# Antibody variants against the carrier domain of VdtX

The binder covers a mostly helical surface on the carrier domain of VdtX, a highly reducing polyketide synthase from Byssochlamys spectabilis. Aromatic and aliphatic side chains lie beside acidic ones on this surface, and the binder meets them with the loops (CDRs) of an antibody Fv.

Target sequence: PSATQFVSLEIARWVFDLLMKPVDDDSEIDLSRSLVDVGLDSLAAVEMRSWLKSSLGLDISVLEIMASPSLAAMGEHVIREL

Starting Fv: VH: QVQLVQSGAEVKKPGASVKVSCKASGYTFTSYKIEWVRQAPRQGLEWMGEILPILDFTRLNQKFKDRVTMTRDTSTSTVYMELSSLRSEDTAVYYCARSRLNYPADYWGQGTLVTVSS VL: DIVMTQTPLSLSVTPGQPASISCRSSQSLQRRRFKIRLYWYLHKPGQPPQLLIYEVSNRFSGVPDRFSGSGSGTDFTLKISRVEAEDVGVYYCMQGGQIPRTFGGGTKVEIK

This is the structural model for those sequences.
Amino acid sequence: PSATQFVSLEIARWVFDLLMKPVDDDSEIDLSRSLVDVGLDSLAAVEMRSWLKSSLGLDISVLEIMASPSLAAMGEHVIREL
Amino acid sequence: QVQLVQSGAEVKKPGASVKVSCKASGYTFTSYKIEWVRQAPRQGLEWMGEILPILDFTRLNQKFKDRVTMTRDTSTSTVYMELSSLRSEDTAVYYCARSRLNYPADYWGQGTLVTVSS
Amino acid sequence: DIVMTQTPLSLSVTPGQPASISCRSSQSLQRRRFKIRLYWYLHKPGQPPQLLIYEVSNRFSGVPDRFSGSGSGTDFTLKISRVEAEDVGVYYCMQGGQIPRTFGGGTKVEIK
């Protein structure tokens, strides 16, 4: 996978694990959906910010996380900040 | 089958460097991290650092700060760990292991003994 | 760095009897409503370490159900309900929540 696609999928898996909705296969993941649309709330966004900082050393604000138009766009954002 | 195969044992003098390779097979190399863990004789396990090959992104144990470099070659599905300025206390078995961002290391290489002696 | 302290340092166990290993962290590993990154490994002589338990209590694939993990905060426990000869080795807890990742000092389990 591309670096952007990899990051988008890892973010998606993180969200689905958080929501207790694990997926068995990456092909089940629709990267065009927004984080809010898949069910991420503001409390979970705080945890995602912490996760991105601990995993990749990035500090992306809760507002930026919640505003991302899609999982794919979130992946692109992360790649730009690396 | 997931497999991590490491380079062979090395004997080094103090002050030298060692570079250990870890070749991955049986899975999508760029979808996982590789972690490095060592064990000195009659001692416990010590985490050295990790690399995420698709991003060439590393996180290192501060203890090794200036002495450890981790690199990868995606075309051969291989990760390298280089430890410089070797000391006798660096004598250990060095392991590579595969993990995901949210998951602990699940498959480990066979280990590489590095002996540092004058 | 988070210091992980294991007790006991060694166990000598009669086959078929239970064993219990304690792991204590120098600071809380608790995460708000998220899985705690506390893991257990078994290191048998002549083999690389093998994952037994992840996220406190989940058995890794192929690990027998006689192994169970529990705990929260700073206190975690690995239990073996009936020790078998194949369980001999050194058990390590490990935290994966912070860099550097840190292991406990190990608990040697042997059959008497």

Every structure and binding effect here is computed, not measured. H: and L: mark the binder's heavy and light chains, and target residues have no prefix. Numbering runs sequentially along each chain and follows no antibody scheme. Each candidate is compared with the parent, the best design up to that point.

## Candidate 1: H:Y103R

H:Y103, in CDR-H3, has no steady contact with the target. With arginine in its place, predicted binding is about the same, and the starting design remains the parent. The arginine forms a salt bridge with D17, but the cost of taking both charges out of water may offset the attraction.

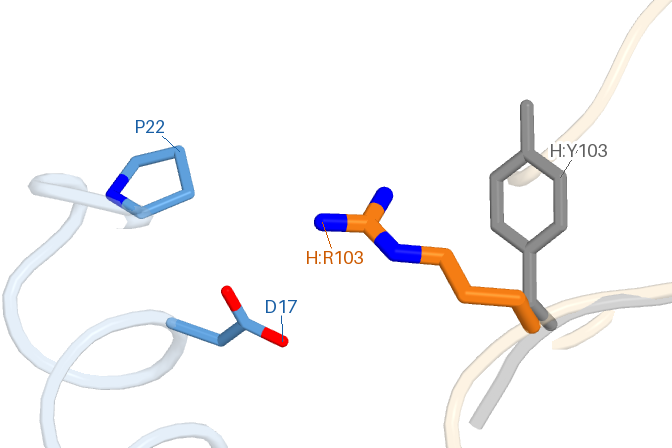
H:Y103R with target D17 and P22; in the close-ups, the old side chain is gray, the new one orange and target residues blue. In every panel, a dashed line is a polar contact in that particular model; some don't hold up in repeat predictions, and the text doesn't count them.

## Candidate 2: H:L55M and H:N102V

H:L55 in CDR-H2 rests against A3, V7 and L82, while H:N102 in CDR-H3 touches W51 and hydrogen-bonds to it. Substituting methionine and valine leaves predicted affinity essentially unchanged, and neither is kept. Methionine contacts A3, F6 and I79, valine lies against W14 and W51, and the H:L101 backbone gains a hydrogen bond to E10. Gains and losses may roughly cancel.

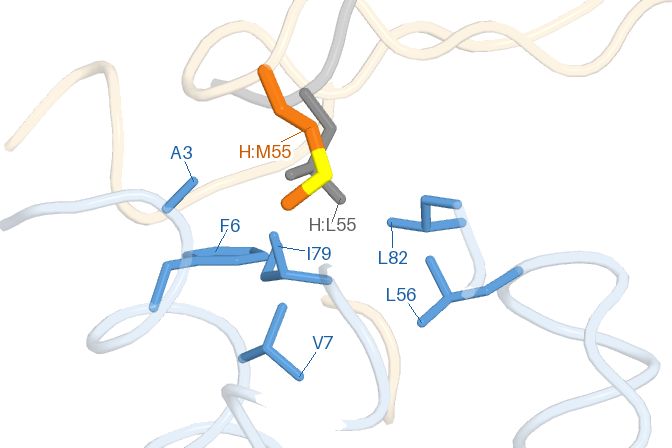
H:L55M with target A3, F6, V7, L56, I79 and L82.

## Candidate 3: H:R100T and L:G96A

Threonine replaces H:R100, a CDR-H3 residue that forms a salt bridge with E10 close to the like charge of R13. Alanine replaces L:G96 in CDR-L3, which has no stable target contact. Predicted binding is far weaker, and the pair is dropped. No reliable pose emerges. Losing the bridge is a plausible cause, though this candidate alone cannot separate the mutations.

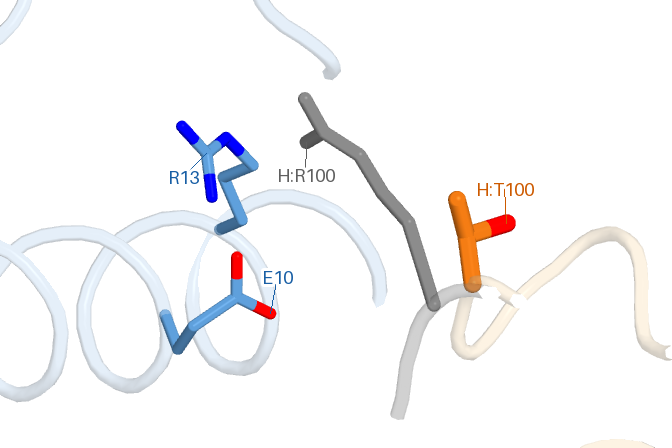
H:R100T laid onto the parent's pose, with target E10 and R13.

## Candidate 4: H:I54W

H:I54 in CDR-H2 sits against P1, A3 and F6 at the target's N-terminal end. Changing it to tryptophan decreases predicted affinity sharply, so isoleucine stays. The variant cannot be placed on the target with confidence, perhaps because the indole ring is too large for this spot.

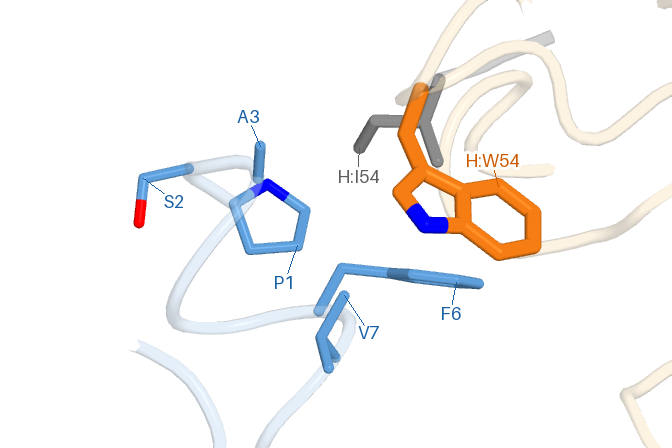
H:I54W with target P1, S2, A3, F6 and V7.

## Candidate 5: H:I54T

The same isoleucine, with its contacts to P1, A3 and F6, now becomes threonine. Predicted binding hardly changes, and the parent stands. Threonine touches only F6, while H:L55 gains F6 and loses L82, and H:L101 reaches W51. The position seems to tolerate a smaller branched side chain much better than added bulk.

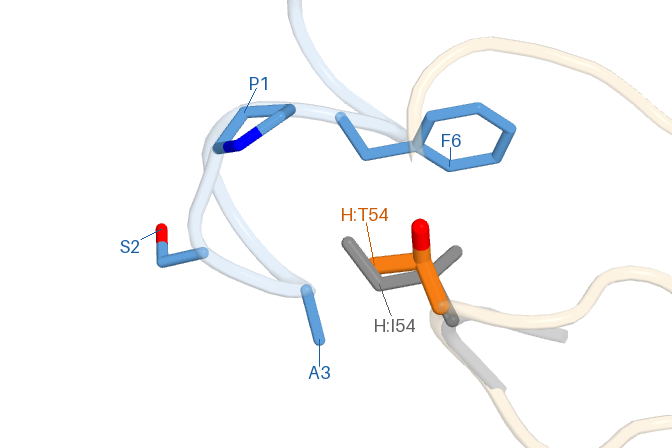
H:I54T with target P1, S2, A3 and F6.

## Candidate 6: H:R100T

H:R100, the salt-bridge partner of E10, becomes threonine with no accompanying mutation. Predicted affinity decreases greatly, and arginine is retained. Again there is no dependable pose. This mutation is enough to produce a loss like that of candidate 3, which suggests that pairing with E10 outweighs any repulsion from R13.

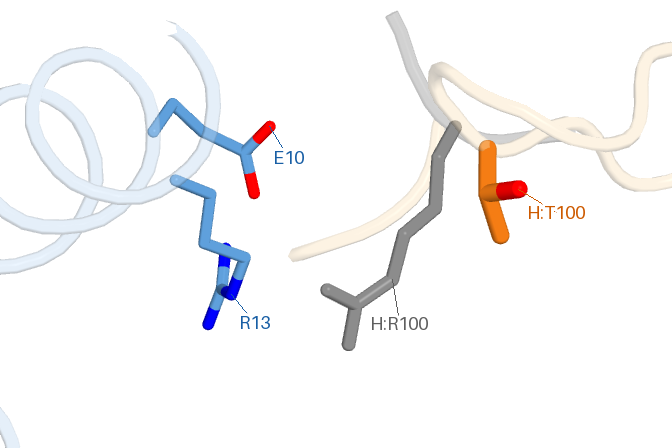
H:R100T alone, laid onto the parent's pose, with target E10 and R13.

## Candidate 7: L:R31Q and L:K35R

Two basic CDR-L1 residues, neither in steady contact with the target, change together: L:R31 to glutamine and L:K35 to arginine. Predicted binding is stronger, and this candidate becomes the parent. L:Q31 makes no lasting contact either, but L:R35 forms a salt bridge with D17. Arginine's flat guanidinium group pairs well with a carboxylate, so the bridge may contribute, although neither mutation is tested alone.

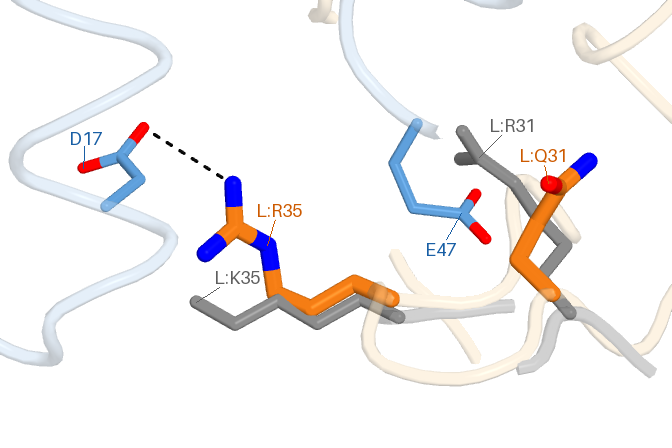
L:K35R and L:R31Q with target D17 and E47.

## Candidate 8: H:L101R

In the new parent, H:L101 of CDR-H3 lies against E10 and W51. Arginine here makes predicted binding far weaker and is discarded. With no trustworthy pose, the reason is uncertain. Despite the nearby acid, a long charged side chain may fit poorly into a space suited to leucine.

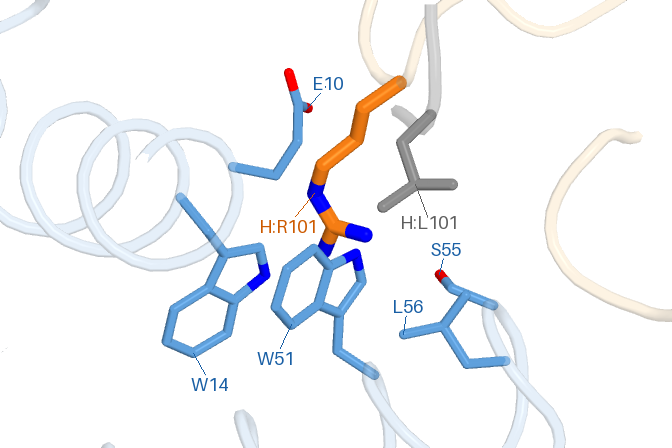
H:L101R laid onto the parent's pose, with target E10, W14, W51, S55 and L56.

## Candidate 9: H:L101Y

Tyrosine takes the place of the same leucine beside E10 and W51. Predicted affinity decreases, so leucine stays. The ring touches E10, R13, W14 and W51, and D17 gains bonds to H:N102 and L:R37. However, H:R59 loses its hydrogen bond to the S54 backbone, and L:F34 leaves E47. The larger residue may shift the binder into a less favorable position.

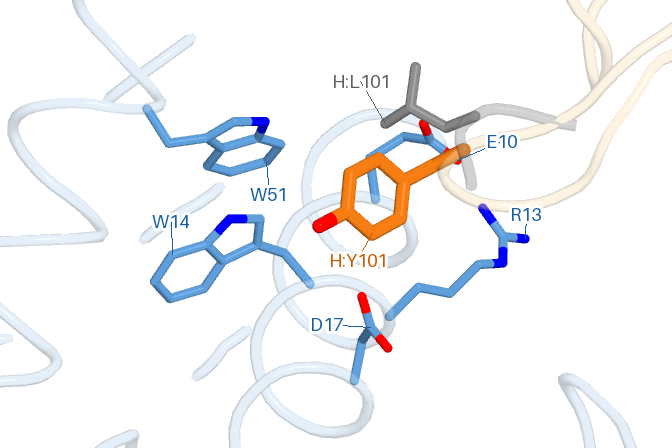
H:L101Y, with the parent laid onto the new pose, beside target E10, R13, W14, D17 and W51.

## Candidate 10: H:R59N

H:R59 in CDR-H2 hydrogen-bonds to the backbone of S54. Mutating it to asparagine has little effect on predicted binding, and the change is not carried forward. Asparagine bonds to the backbone of S55 instead, so one polar contact appears to stand in for the other.

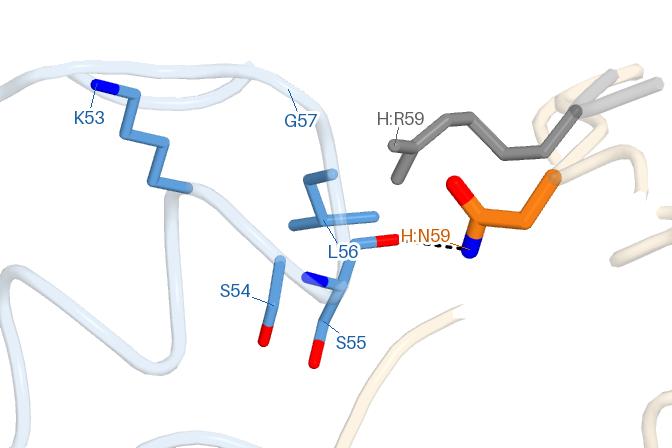
H:R59N with target K53, S54, S55, L56 and G57.

## Candidate 11: L:R32L

L:R32 in CDR-L1 only grazes L43 and E47. With leucine there, predicted affinity increases, and the mutation joins the parent. Leucine itself just brushes E47, and L:F34 loses its packing against that residue. These contacts do not explain the gain.

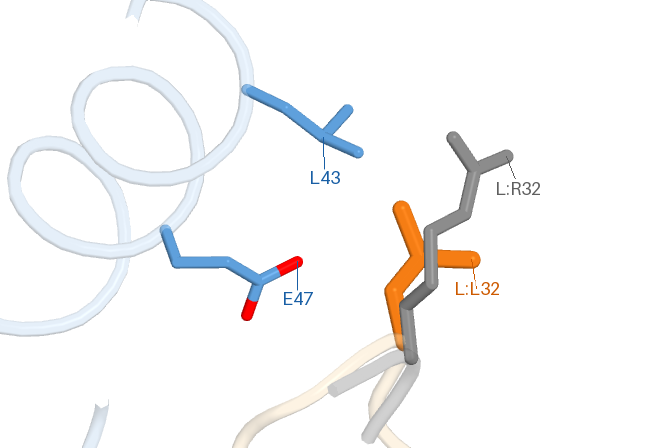
L:R32L with target L43 and E47.

## Candidate 12: H:N102R and L:F34L

Arginine replaces H:N102, which touches and hydrogen-bonds to W51, and leucine replaces L:F34, now only in faint contact with L18. The result is a large decrease in predicted affinity, and both are set aside. No pose is reliable. Arginine might crowd W51 where asparagine and valine fit, but the loss cannot be assigned to either mutation.

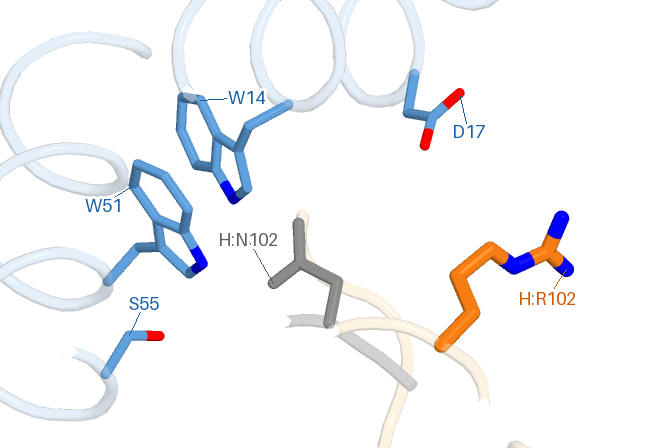
H:N102R laid onto the parent's pose, with target W14, D17, W51 and S55.

## Candidate 13: H:S31I

H:S31 in CDR-H1, which scarcely reaches F6, becomes isoleucine. This gives stronger predicted binding and a new parent. Isoleucine settles against P1 and F6. Elsewhere, H:L101 trades W51 for F6, and the L:R33 backbone gains a hydrogen bond to E47. A larger nonpolar side chain probably helps by covering more of the F6 ring.

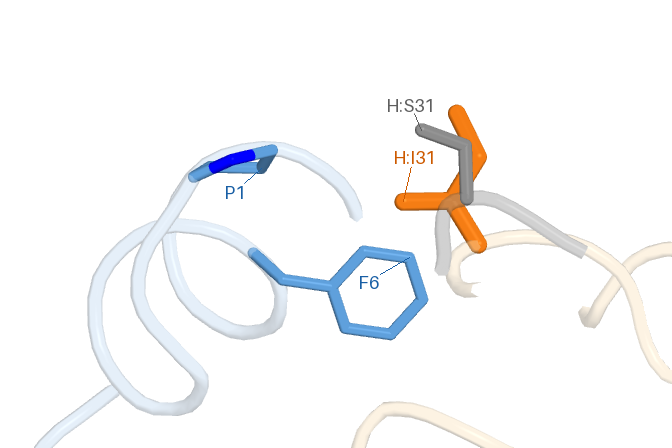
H:S31I with target P1 and F6.

## Candidate 14: H:Y103R

H:Y103 still lacks a steady target contact, and arginine is tried again on the current parent. Predicted binding is weaker this time, so tyrosine remains. The salt bridge with D17 forms as before, but the L:R33 backbone bond to E47 disappears. With L:R35 already available to D17, another arginine may add too little to repay that loss.

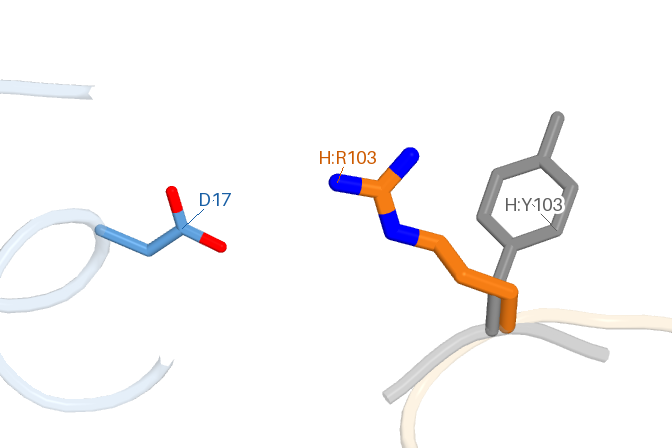
H:Y103R with target D17.

## Candidate 15: L:F34A

In this parent, L:F34 lies against W14, L18 and E47, and its backbone hydrogen-bonds to E47. Trimming it to alanine increases predicted affinity, and the mutation is carried forward. The packing goes while the backbone bond survives. A small side chain may let CDR-L1 settle more easily, though the contacts alone do not account for the improvement.

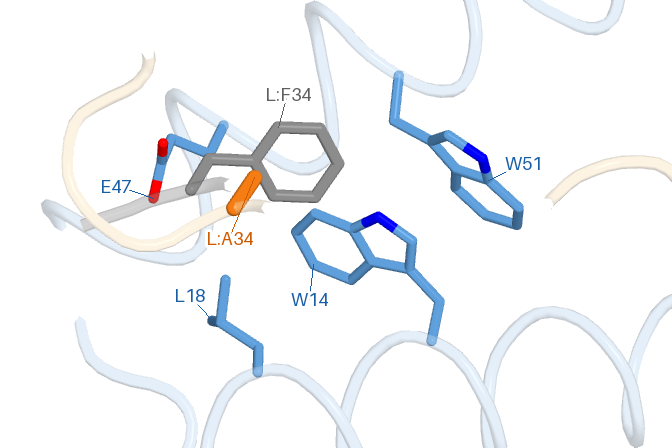
L:F34A with target W14, L18, E47 and W51.

## Candidate 16: H:L52I and H:Y103R

H:L52 in CDR-H2, which rests on F6, becomes isoleucine, and H:Y103, without a stable target partner, becomes arginine. Predicted affinity stays about level, and neither is adopted. Isoleucine keeps the F6 contact. H:R103 pairs with D17 while L:R35 loses its own bridge there, suggesting that the arginines compete for the same carboxylate.

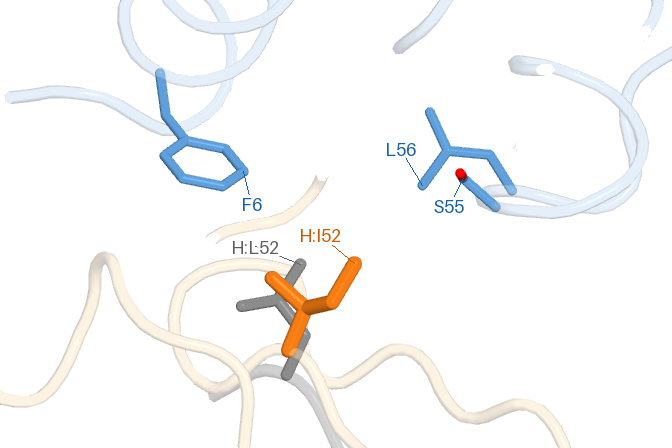
H:L52I with target F6, S55 and L56.

## Candidate 17: H:L52I

The leucine against F6 now changes to isoleucine on its own. Predicted binding is much the same, leaving the parent in place. Isoleucine and H:L55 both touch F6, while H:N102 loses its hold on W51. Either isomer seems adequate here, which also implies that H:Y103R is roughly neutral in candidate 16.

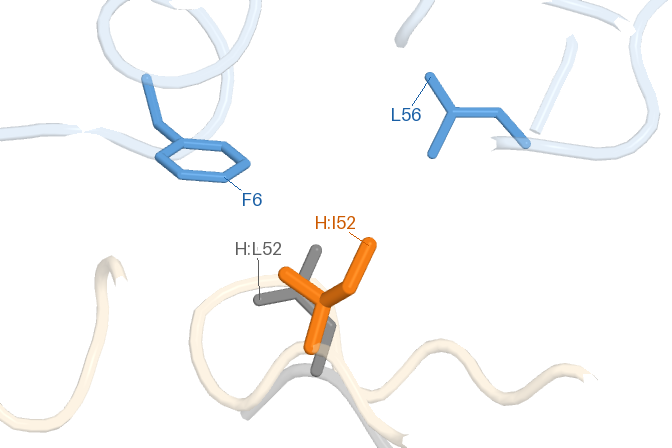
H:L52I with target F6 and L56.

## Candidate 18: H:L101Y

H:L101, now lying against F6 and E10, is again changed to tyrosine. Predicted binding is far weaker, and the parent is kept. Tyrosine contacts S55 in place of F6 and E10. Together with the earlier tyrosine and arginine variants, this suggests that larger, more polar residues cannot take over leucine's role.

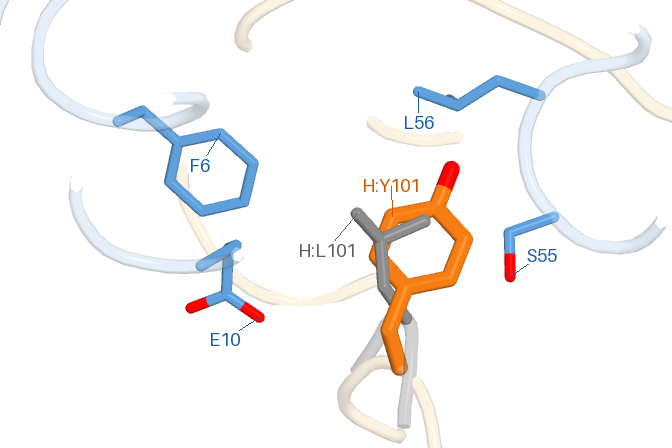
H:L101Y with target F6, E10, S55 and L56.

## The resulting design

Candidate 15 ranks best overall, with far stronger predicted binding than the starting Fv and a confidently modelled interface. It carries H:S31I, L:R31Q, L:R32L, L:F34A and L:K35R.

Final Fv: VH: QVQLVQSGAEVKKPGASVKVSCKASGYTFTIYKIEWVRQAPRQGLEWMGEILPILDFTRLNQKFKDRVTMTRDTSTSTVYMELSSLRSEDTAVYYCARSRLNYPADYWGQGTLVTVSS VL: DIVMTQTPLSLSVTPGQPASISCRSSQSLQQLRARIRLYWYLHKPGQPPQLLIYEVSNRFSGVPDRFSGSGSGTDFTLKISRVEAEDVGVYYCMQGGQIPRTFGGGTKVEIK

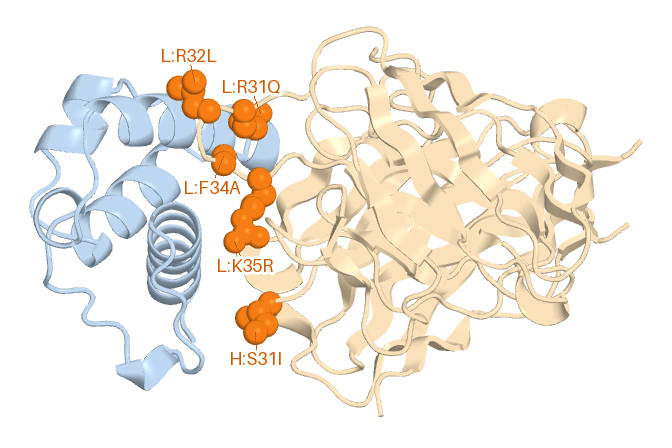
The whole final complex, with the target pale blue, the binder pale orange and the side chains that differ from the start as orange spheres.

## What this target wants from a binder

The predictions favor medium-sized aliphatic side chains around F6, supplied by H:I31, H:L52, H:I54 and H:L101. H:L55 extends this nonpolar cover to A3 and V7, and H:F57 to L56 and L82. Modest changes such as H:L52I and H:I54T are tolerated. Bulk is best avoided at H:54, where tryptophan greatly weakens predicted binding, and at H:101, where leucine ranks above both tyrosine and arginine.

Among the charged contacts, the predictions most clearly favor arginine at H:100, opposite E10. Arginine at L:35 serves D17, though its benefit is seen only together with L:R31Q. Offering D17 another arginine from H:103 is neutral or harmful, so a new salt bridge need not raise predicted affinity. At H:59, either arginine or asparagine can bond to the target backbone around S54 and S55. H:N102 hydrogen-bonds to W51, but variants that lose this bond can rank about the same.

In CDR-L1, the predictions prefer leucine to arginine at L:32 and alanine to phenylalanine at L:34. In the final model this loop holds E47 through the backbones of L:L32, L:R33 and L:A34, while L:R33 also pairs with D41 and L:R37 bonds to S55. This part of the target appears to favor a well-placed backbone and polar partners over a large aromatic side chain at L:34.